Fitting a nanobody to the sporulation protein YqfC

A leucine sat at the heart of this site on YqfC, a sporulation protein from Bacillota, just where a strand gives way to a short loop. The starting design, a 126-residue nanobody, met it with aromatic side chains and a hydrogen bond to its backbone. Every structure and binding effect described here came from computation, and none was measured in a laboratory.

The target: MDLRRGVSEALDLPKEIMLDLPLISLMGREEITIENHKGILTYGEESIRIGTKAGTLCIRGEDLGLKQLTTDVLVITGKVVALEFLT

The starting nanobody: QVQLQESGGGLVQAGGSLTLSCAVSGLISSIDSLGWFRQAPGKEREFVAAIEWDSGRAYYTDSVKGRFTISRDNAKNTVFLQMNSLKPEDTAVYYCAAWPSPGYWGSPGPNGAGYWGQGTQVTVSS

Here is the predicted structure of the unmutated complex.
């Protein structure tokens, strides 16, 4: 399963552009930014599910909030406990 | 401070149509995006659709694509959800939500997020 990685490196392209993958950034355990997301699926104070090319991403935590929700960027705040890809 | 008021919910038969409205008042210039979530009894609150206020770009959860259309009327500060080809599984309380512009620090709605309305019931009978 490394052909995609090999092709990306040979073409000198950023991997997330080549593969349409989510770019996930953490600021400690208090803020998560998801770029290249395929949309939020569900929201709750303890769990948020987001669609991505890499699968459904589940953010688990406490007092989770949606600080920003646009077509380009999703920003989640709160006390983050876990990140989990479902499937 | 921003207030959201949903309207237009009701009872409709499967295959029917319904239009929800969300009126926005207060500090509207602080709002970047608006959208709809829905929640059926015993389920998590599920994303339905959102629209970026300035650009008009919209996106939808997969289960409503092609059936629902989100739109806005900038002059009336109102967001609409046009729901066609309704199914019993669309039955839920529909919540309007709004999110602040980037850079409006410290003025979030509940849970550090944007603002939420009180909800309007949509019931689709078979």

Residues are numbered sequentially along each chain, without an antibody numbering scheme. The leucine was the target's L69, part of a strand running from L66 into the loop of T70, T71 and D72. The nanobody's three binding loops, CDR1 to CDR3, lined this stretch, while its framework lay against target I40 to Y43. Each candidate was made from the working design, the best so far, and compared with it.

Y59G, in CDR2, behaved as a compromised binder in the prediction. The tyrosine had rested against target L69, T70 and T71 and hydrogen-bonded to the T70 backbone. Glycine has no side chain to do either job, and the complex could not be placed reliably.

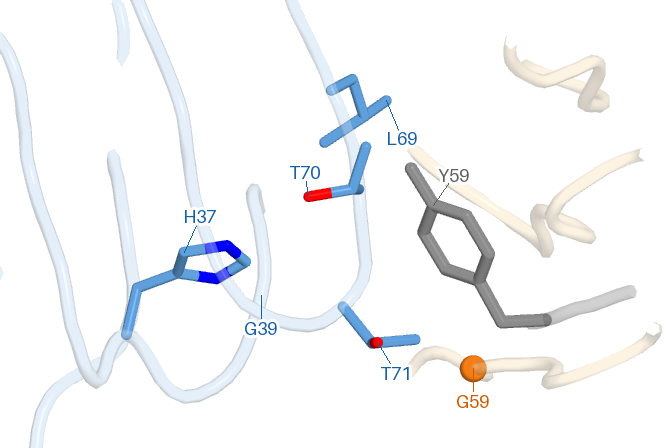
Y59G near target L69, T70 and T71, with the old side chain in gray, the new residue in orange and the target in blue. Only one of the repeated predictions is pictured each time, with dashes for its possible hydrogen bonds; the text counts only contacts that most of the models share.

The S33D variant, in CDR1, looked like a far worse binder in the model. Serine had hydrogen-bonded to the backbone of target L69. No dependable pose emerged for aspartate, whose charge may be costly to bury against a backbone.

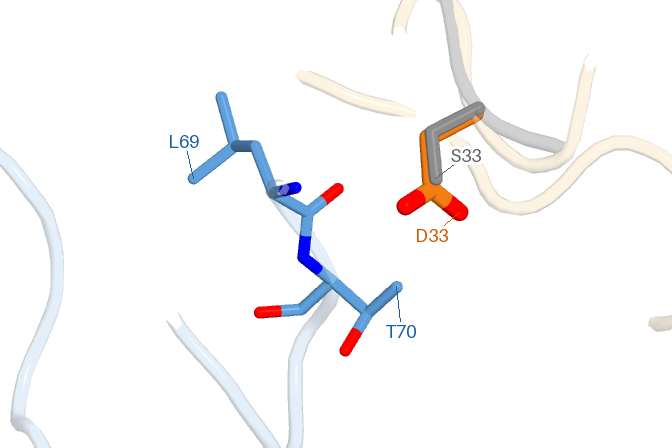
S33D beside target L69 and T70, laid onto the working design's pose.

The modeled complex suggested that S33I greatly loosened binding. Isoleucine is bulkier than serine and has no hydroxyl to offer the target's L69 backbone. That could explain the loss, though its own position remained uncertain.

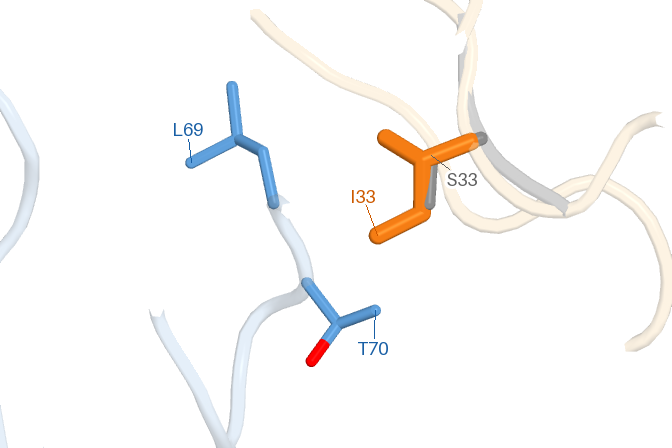
S33I beside target L69 and T70, superimposed on the working design's pose.

Given E52L, in CDR2, the model expected sharply diminished binding. The glutamate had touched target T70 and T71 and hydrogen-bonded to both the side chain and backbone of T71. Leucine removed a negative charge close to target D72, but those bonds probably mattered more than any repulsion. The binding geometry was left unresolved.

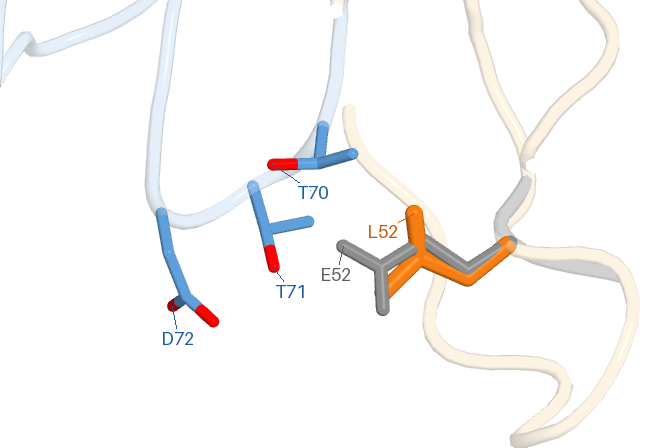
E52L near target T70, T71 and D72, laid onto the working design's pose.

The predicted effect of E52V was that binding got much weaker. Valine is shorter than leucine and equally unable to hydrogen-bond to target T71 through its side chain. Again no trustworthy pose appeared, and the shared failure pointed toward missing polarity.

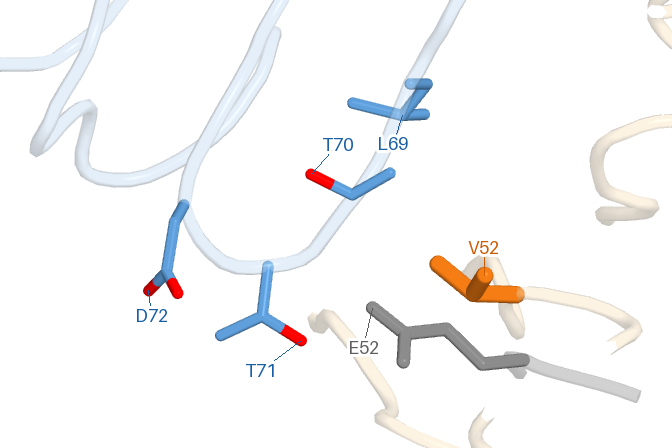
E52V with target L69 through D72.

S33V with Y59S behaved as a compromised binder in the prediction. The pair removed the hydroxyl that bonded to target L69 and the ring that covered L69 through T71. With no settled pose, the loss could not be divided between them.

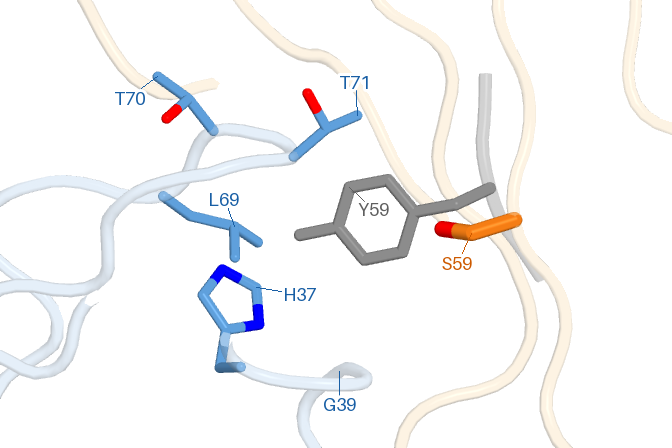
Y59S near target L69, T70 and T71.

The variant combining E52I with G112P, in CDR3, looked like a far worse binder in the model, and its placement was unclear. Isoleucine gave up the hydrogen bonds to target T71, as leucine and valine had. Proline restricts the backbone and replaced a glycine that only grazed target K67 and T77, but its separate effect was unknown.

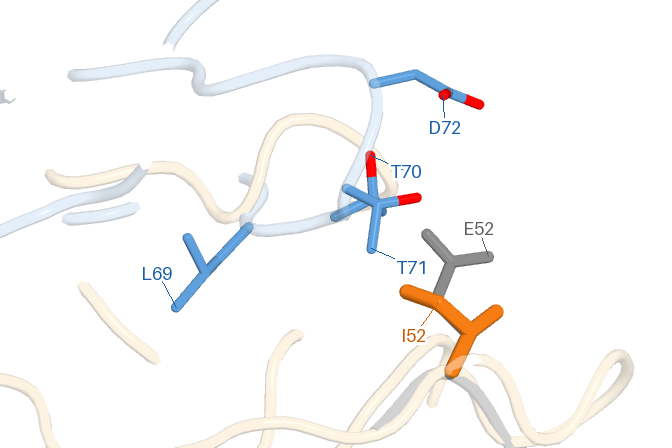
E52I near target L69 through D72, laid onto the working design's pose.

The modeled complex suggested that Y59K loosened binding severely. Lysine swapped the flat ring lying on target L69 through T71 for a flexible, charged chain, plausibly a poor cover for that uncharged patch. Without a reliable pose, it was unclear why it fared worse than glycine.

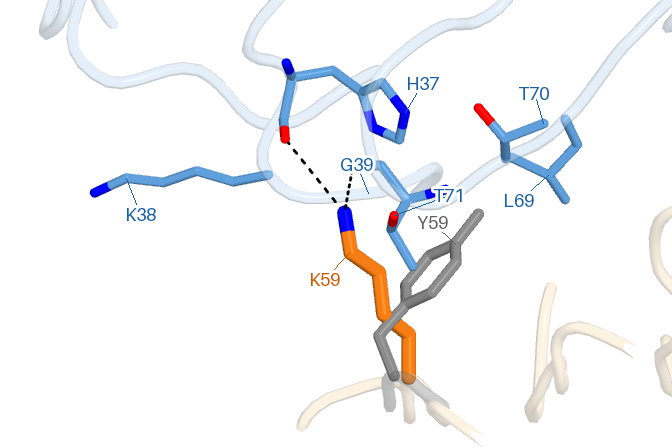
Y59K with target H37 through G39 and L69 through T71.

Given E52V with P102I, the model expected greatly diminished binding and found no convincing arrangement. The CDR3 proline had leaned on target Q68. Since E52V alone had already done badly, this showed only that isoleucine at 102 did not rescue it.

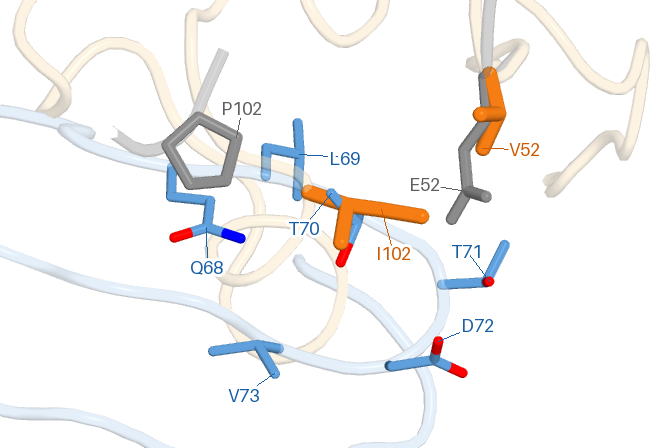
E52V and P102I near target Q68 through V73, overlaid on the working design's pose.

The predicted effect of Y59W with W99Y was that binding got weaker. In CDR3, W99 had packed against target L66 and L69 and hydrogen-bonded to the L66 backbone. Both positions stayed aromatic, yet the pose became uncertain. Ring shape and the placement of hydrogen-bonding groups may matter at either or both.

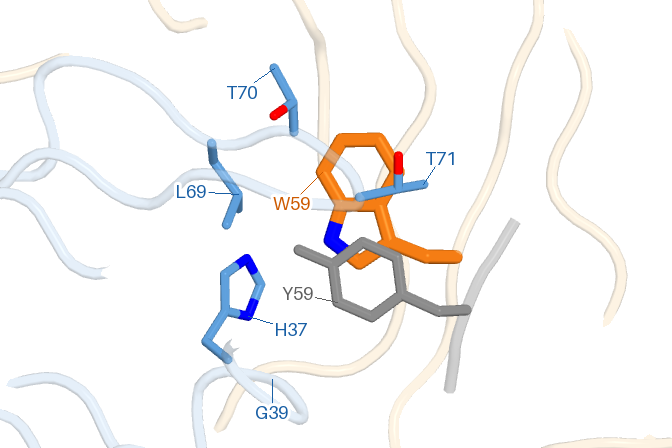
Y59W near target L69, T70 and T71.

G103E, in CDR3, behaved as a greatly improved binder in the prediction and became the working design. Neither glycine nor glutamate made lasting contact with the target, but the nanobody's nearby W105 now lay against target Q68. Replacing a flexible glycine may have steadied the loop in a shape that presented the tryptophan.

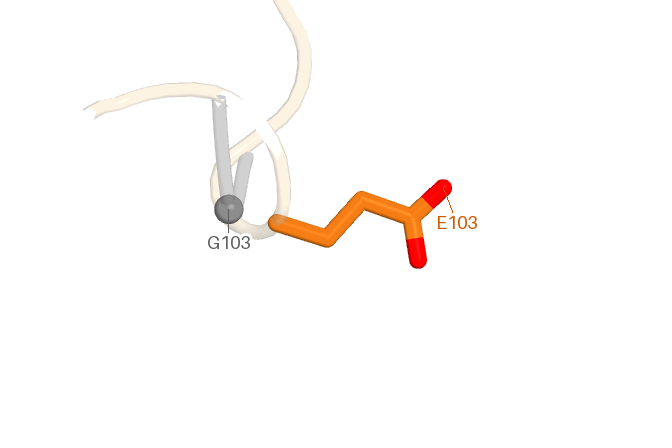
G103E, with no target residue close enough to be drawn.

The Y59V variant looked like a far worse binder in the model than this new working design. Tyrosine had covered target T70 and T71, whereas valine reached only T71. The short, branched side chain apparently could not span the loop.

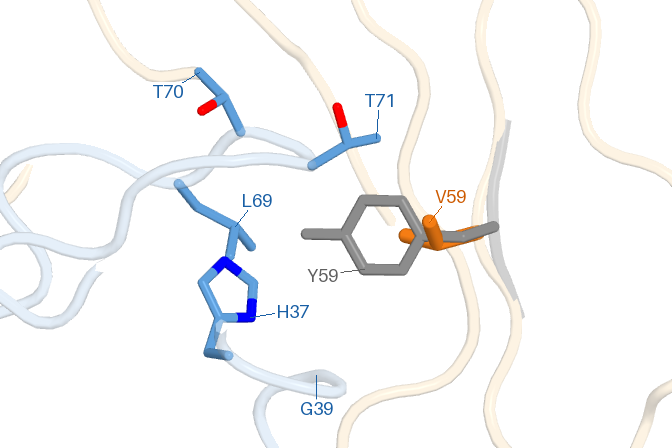
Y59V beside target L69, T70 and T71.

The modeled complex suggested that R57K with W105Y loosened binding. In CDR2, lysine kept arginine's charge and its packing against target T71 but lost the hydrogen bond to it. In CDR3, tyrosine did not maintain tryptophan's hold on target K67 and Q68. Either loss could have been responsible.

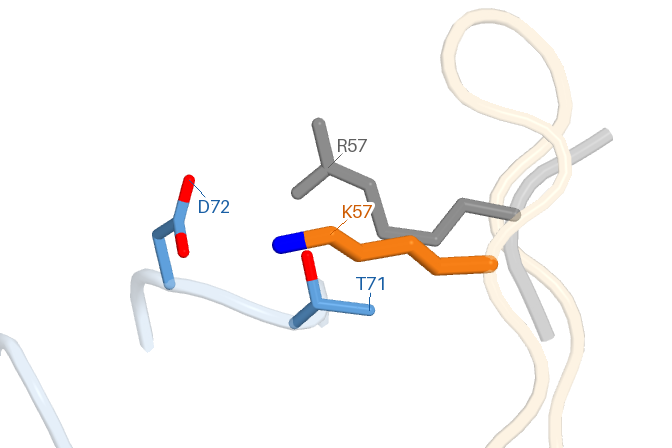
R57K beside target T71 and D72.

Given D32F, in CDR1, the model expected much diminished binding. Aspartate had only brushed target Q68 and T70, so its contacts did little to explain the drop. A large hydrophobic ring may not suit that polar edge, though there was no firm pose to check.

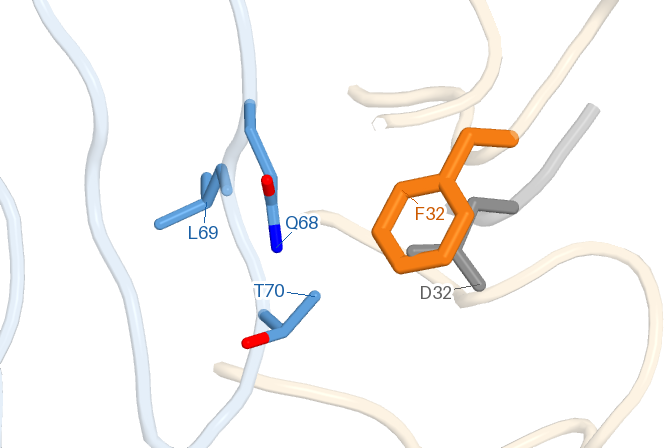
D32F near target Q68, L69 and T70.

The predicted effect of E52D was that binding got neither stronger nor weaker, and the working design stayed as it was. The shorter aspartate kept a hydrogen bond to target T71 while giving up the backbone bond and the packing. Set beside the hydrophobic replacements, this suggested that a polar partner for T71 mattered more than reach.

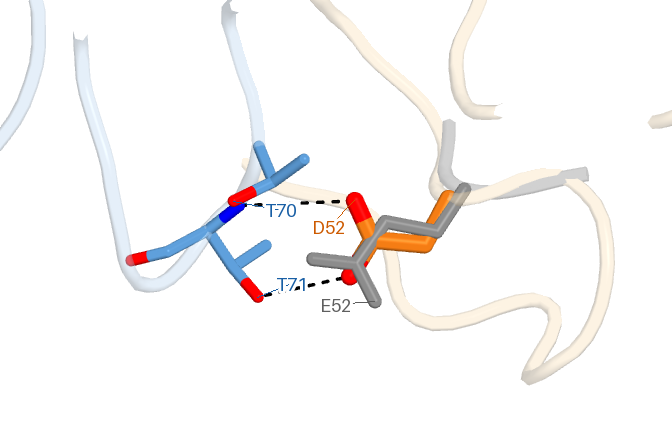
E52D beside target T70 and T71.

S29F with G112N behaved as an improved binder in the prediction, and both changes joined G103E in the working design. Position 29, in CDR1, had no persistent target contact before or after. Asparagine at 112 skimmed target K67 and T77, where glycine had skimmed only K67. Elsewhere, the nanobody's D32 gained a hydrogen bond to target Q68, and its W99 settled against K67. The benefit may have come from loop adjustments, and neither change could be credited alone.

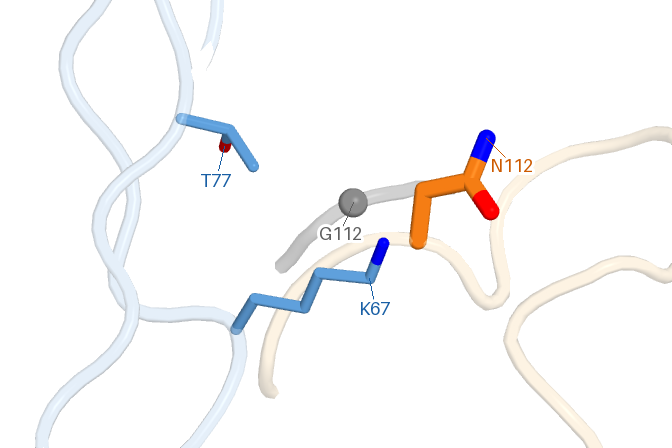
G112N near target K67 and T77.

The variant carrying S33T and W105S looked like a far worse binder in the model. Threonine kept the hydrogen bond to the target's L69 backbone and added packing against L69, while serine at 105 abandoned Q68 and scarcely reached K67. The nanobody also lost D32's bond to Q68, E44's packing on T42 and F47's packing on L69. Removing the tryptophan was a plausible cause, but threonine's extra methyl could also have shifted the fit.

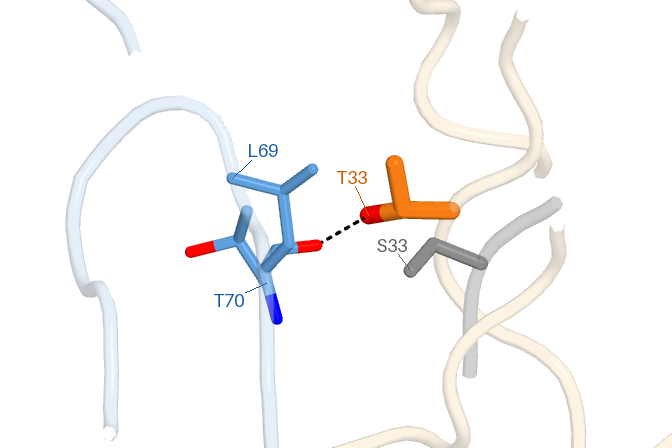
S33T beside target L69 and T70.

The best design overall carried S29F, G103E and G112N. It was predicted to bind far better than the start, with a confidently modeled interface.

Its sequence: QVQLQESGGGLVQAGGSLTLSCAVSGLIFSIDSLGWFRQAPGKEREFVAAIEWDSGRAYYTDSVKGRFTISRDNAKNTVFLQMNSLKPEDTAVYYCAAWPSPEYWGSPGPNNAGYWGQGTQVTVSS

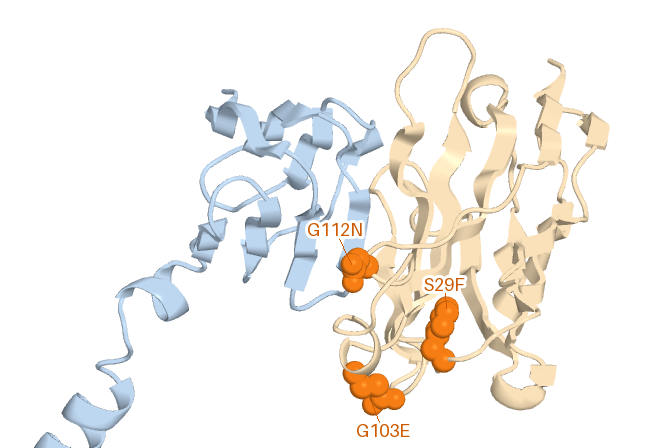
The whole final complex, with the target in pale blue, the nanobody in pale orange and the changed side chains as orange spheres.

In the end, the predictions favored a nanobody that combined aromatic cover with hydrogen bonds to the target's exposed backbone. The framework, never varied, supplied a base: F37, F47 and W116 packed on the patch formed by target I40, Y43, L66 and L69, the backbones of R45 and F47 paired with target Y43 and L41, and E44 formed a salt bridge with target R49. In CDR3, the backbone of G114 bonded to target L66.

Along target L66 to L69, the preferred residues were tryptophans at nanobody positions 99 and 105, although these were only changed in pairs with other positions, plus a small serine at 33 for the L69 backbone and aspartate at 32 for Q68. At the target's T70 to D72 loop, the predictions favored tyrosine at 59, glutamate or aspartate at 52 for T71, and arginine at 57, which bonded to T71 and paired with D72.

They argued against hydrophobic replacements at 52, bulk or charge at 33, phenylalanine at 32, and trading the tyrosine at 59 for a small or charged residue. The predicted gains came from loop positions with little or no target contact, most clearly glutamate at 103, while the residues that carried the interface stayed in place.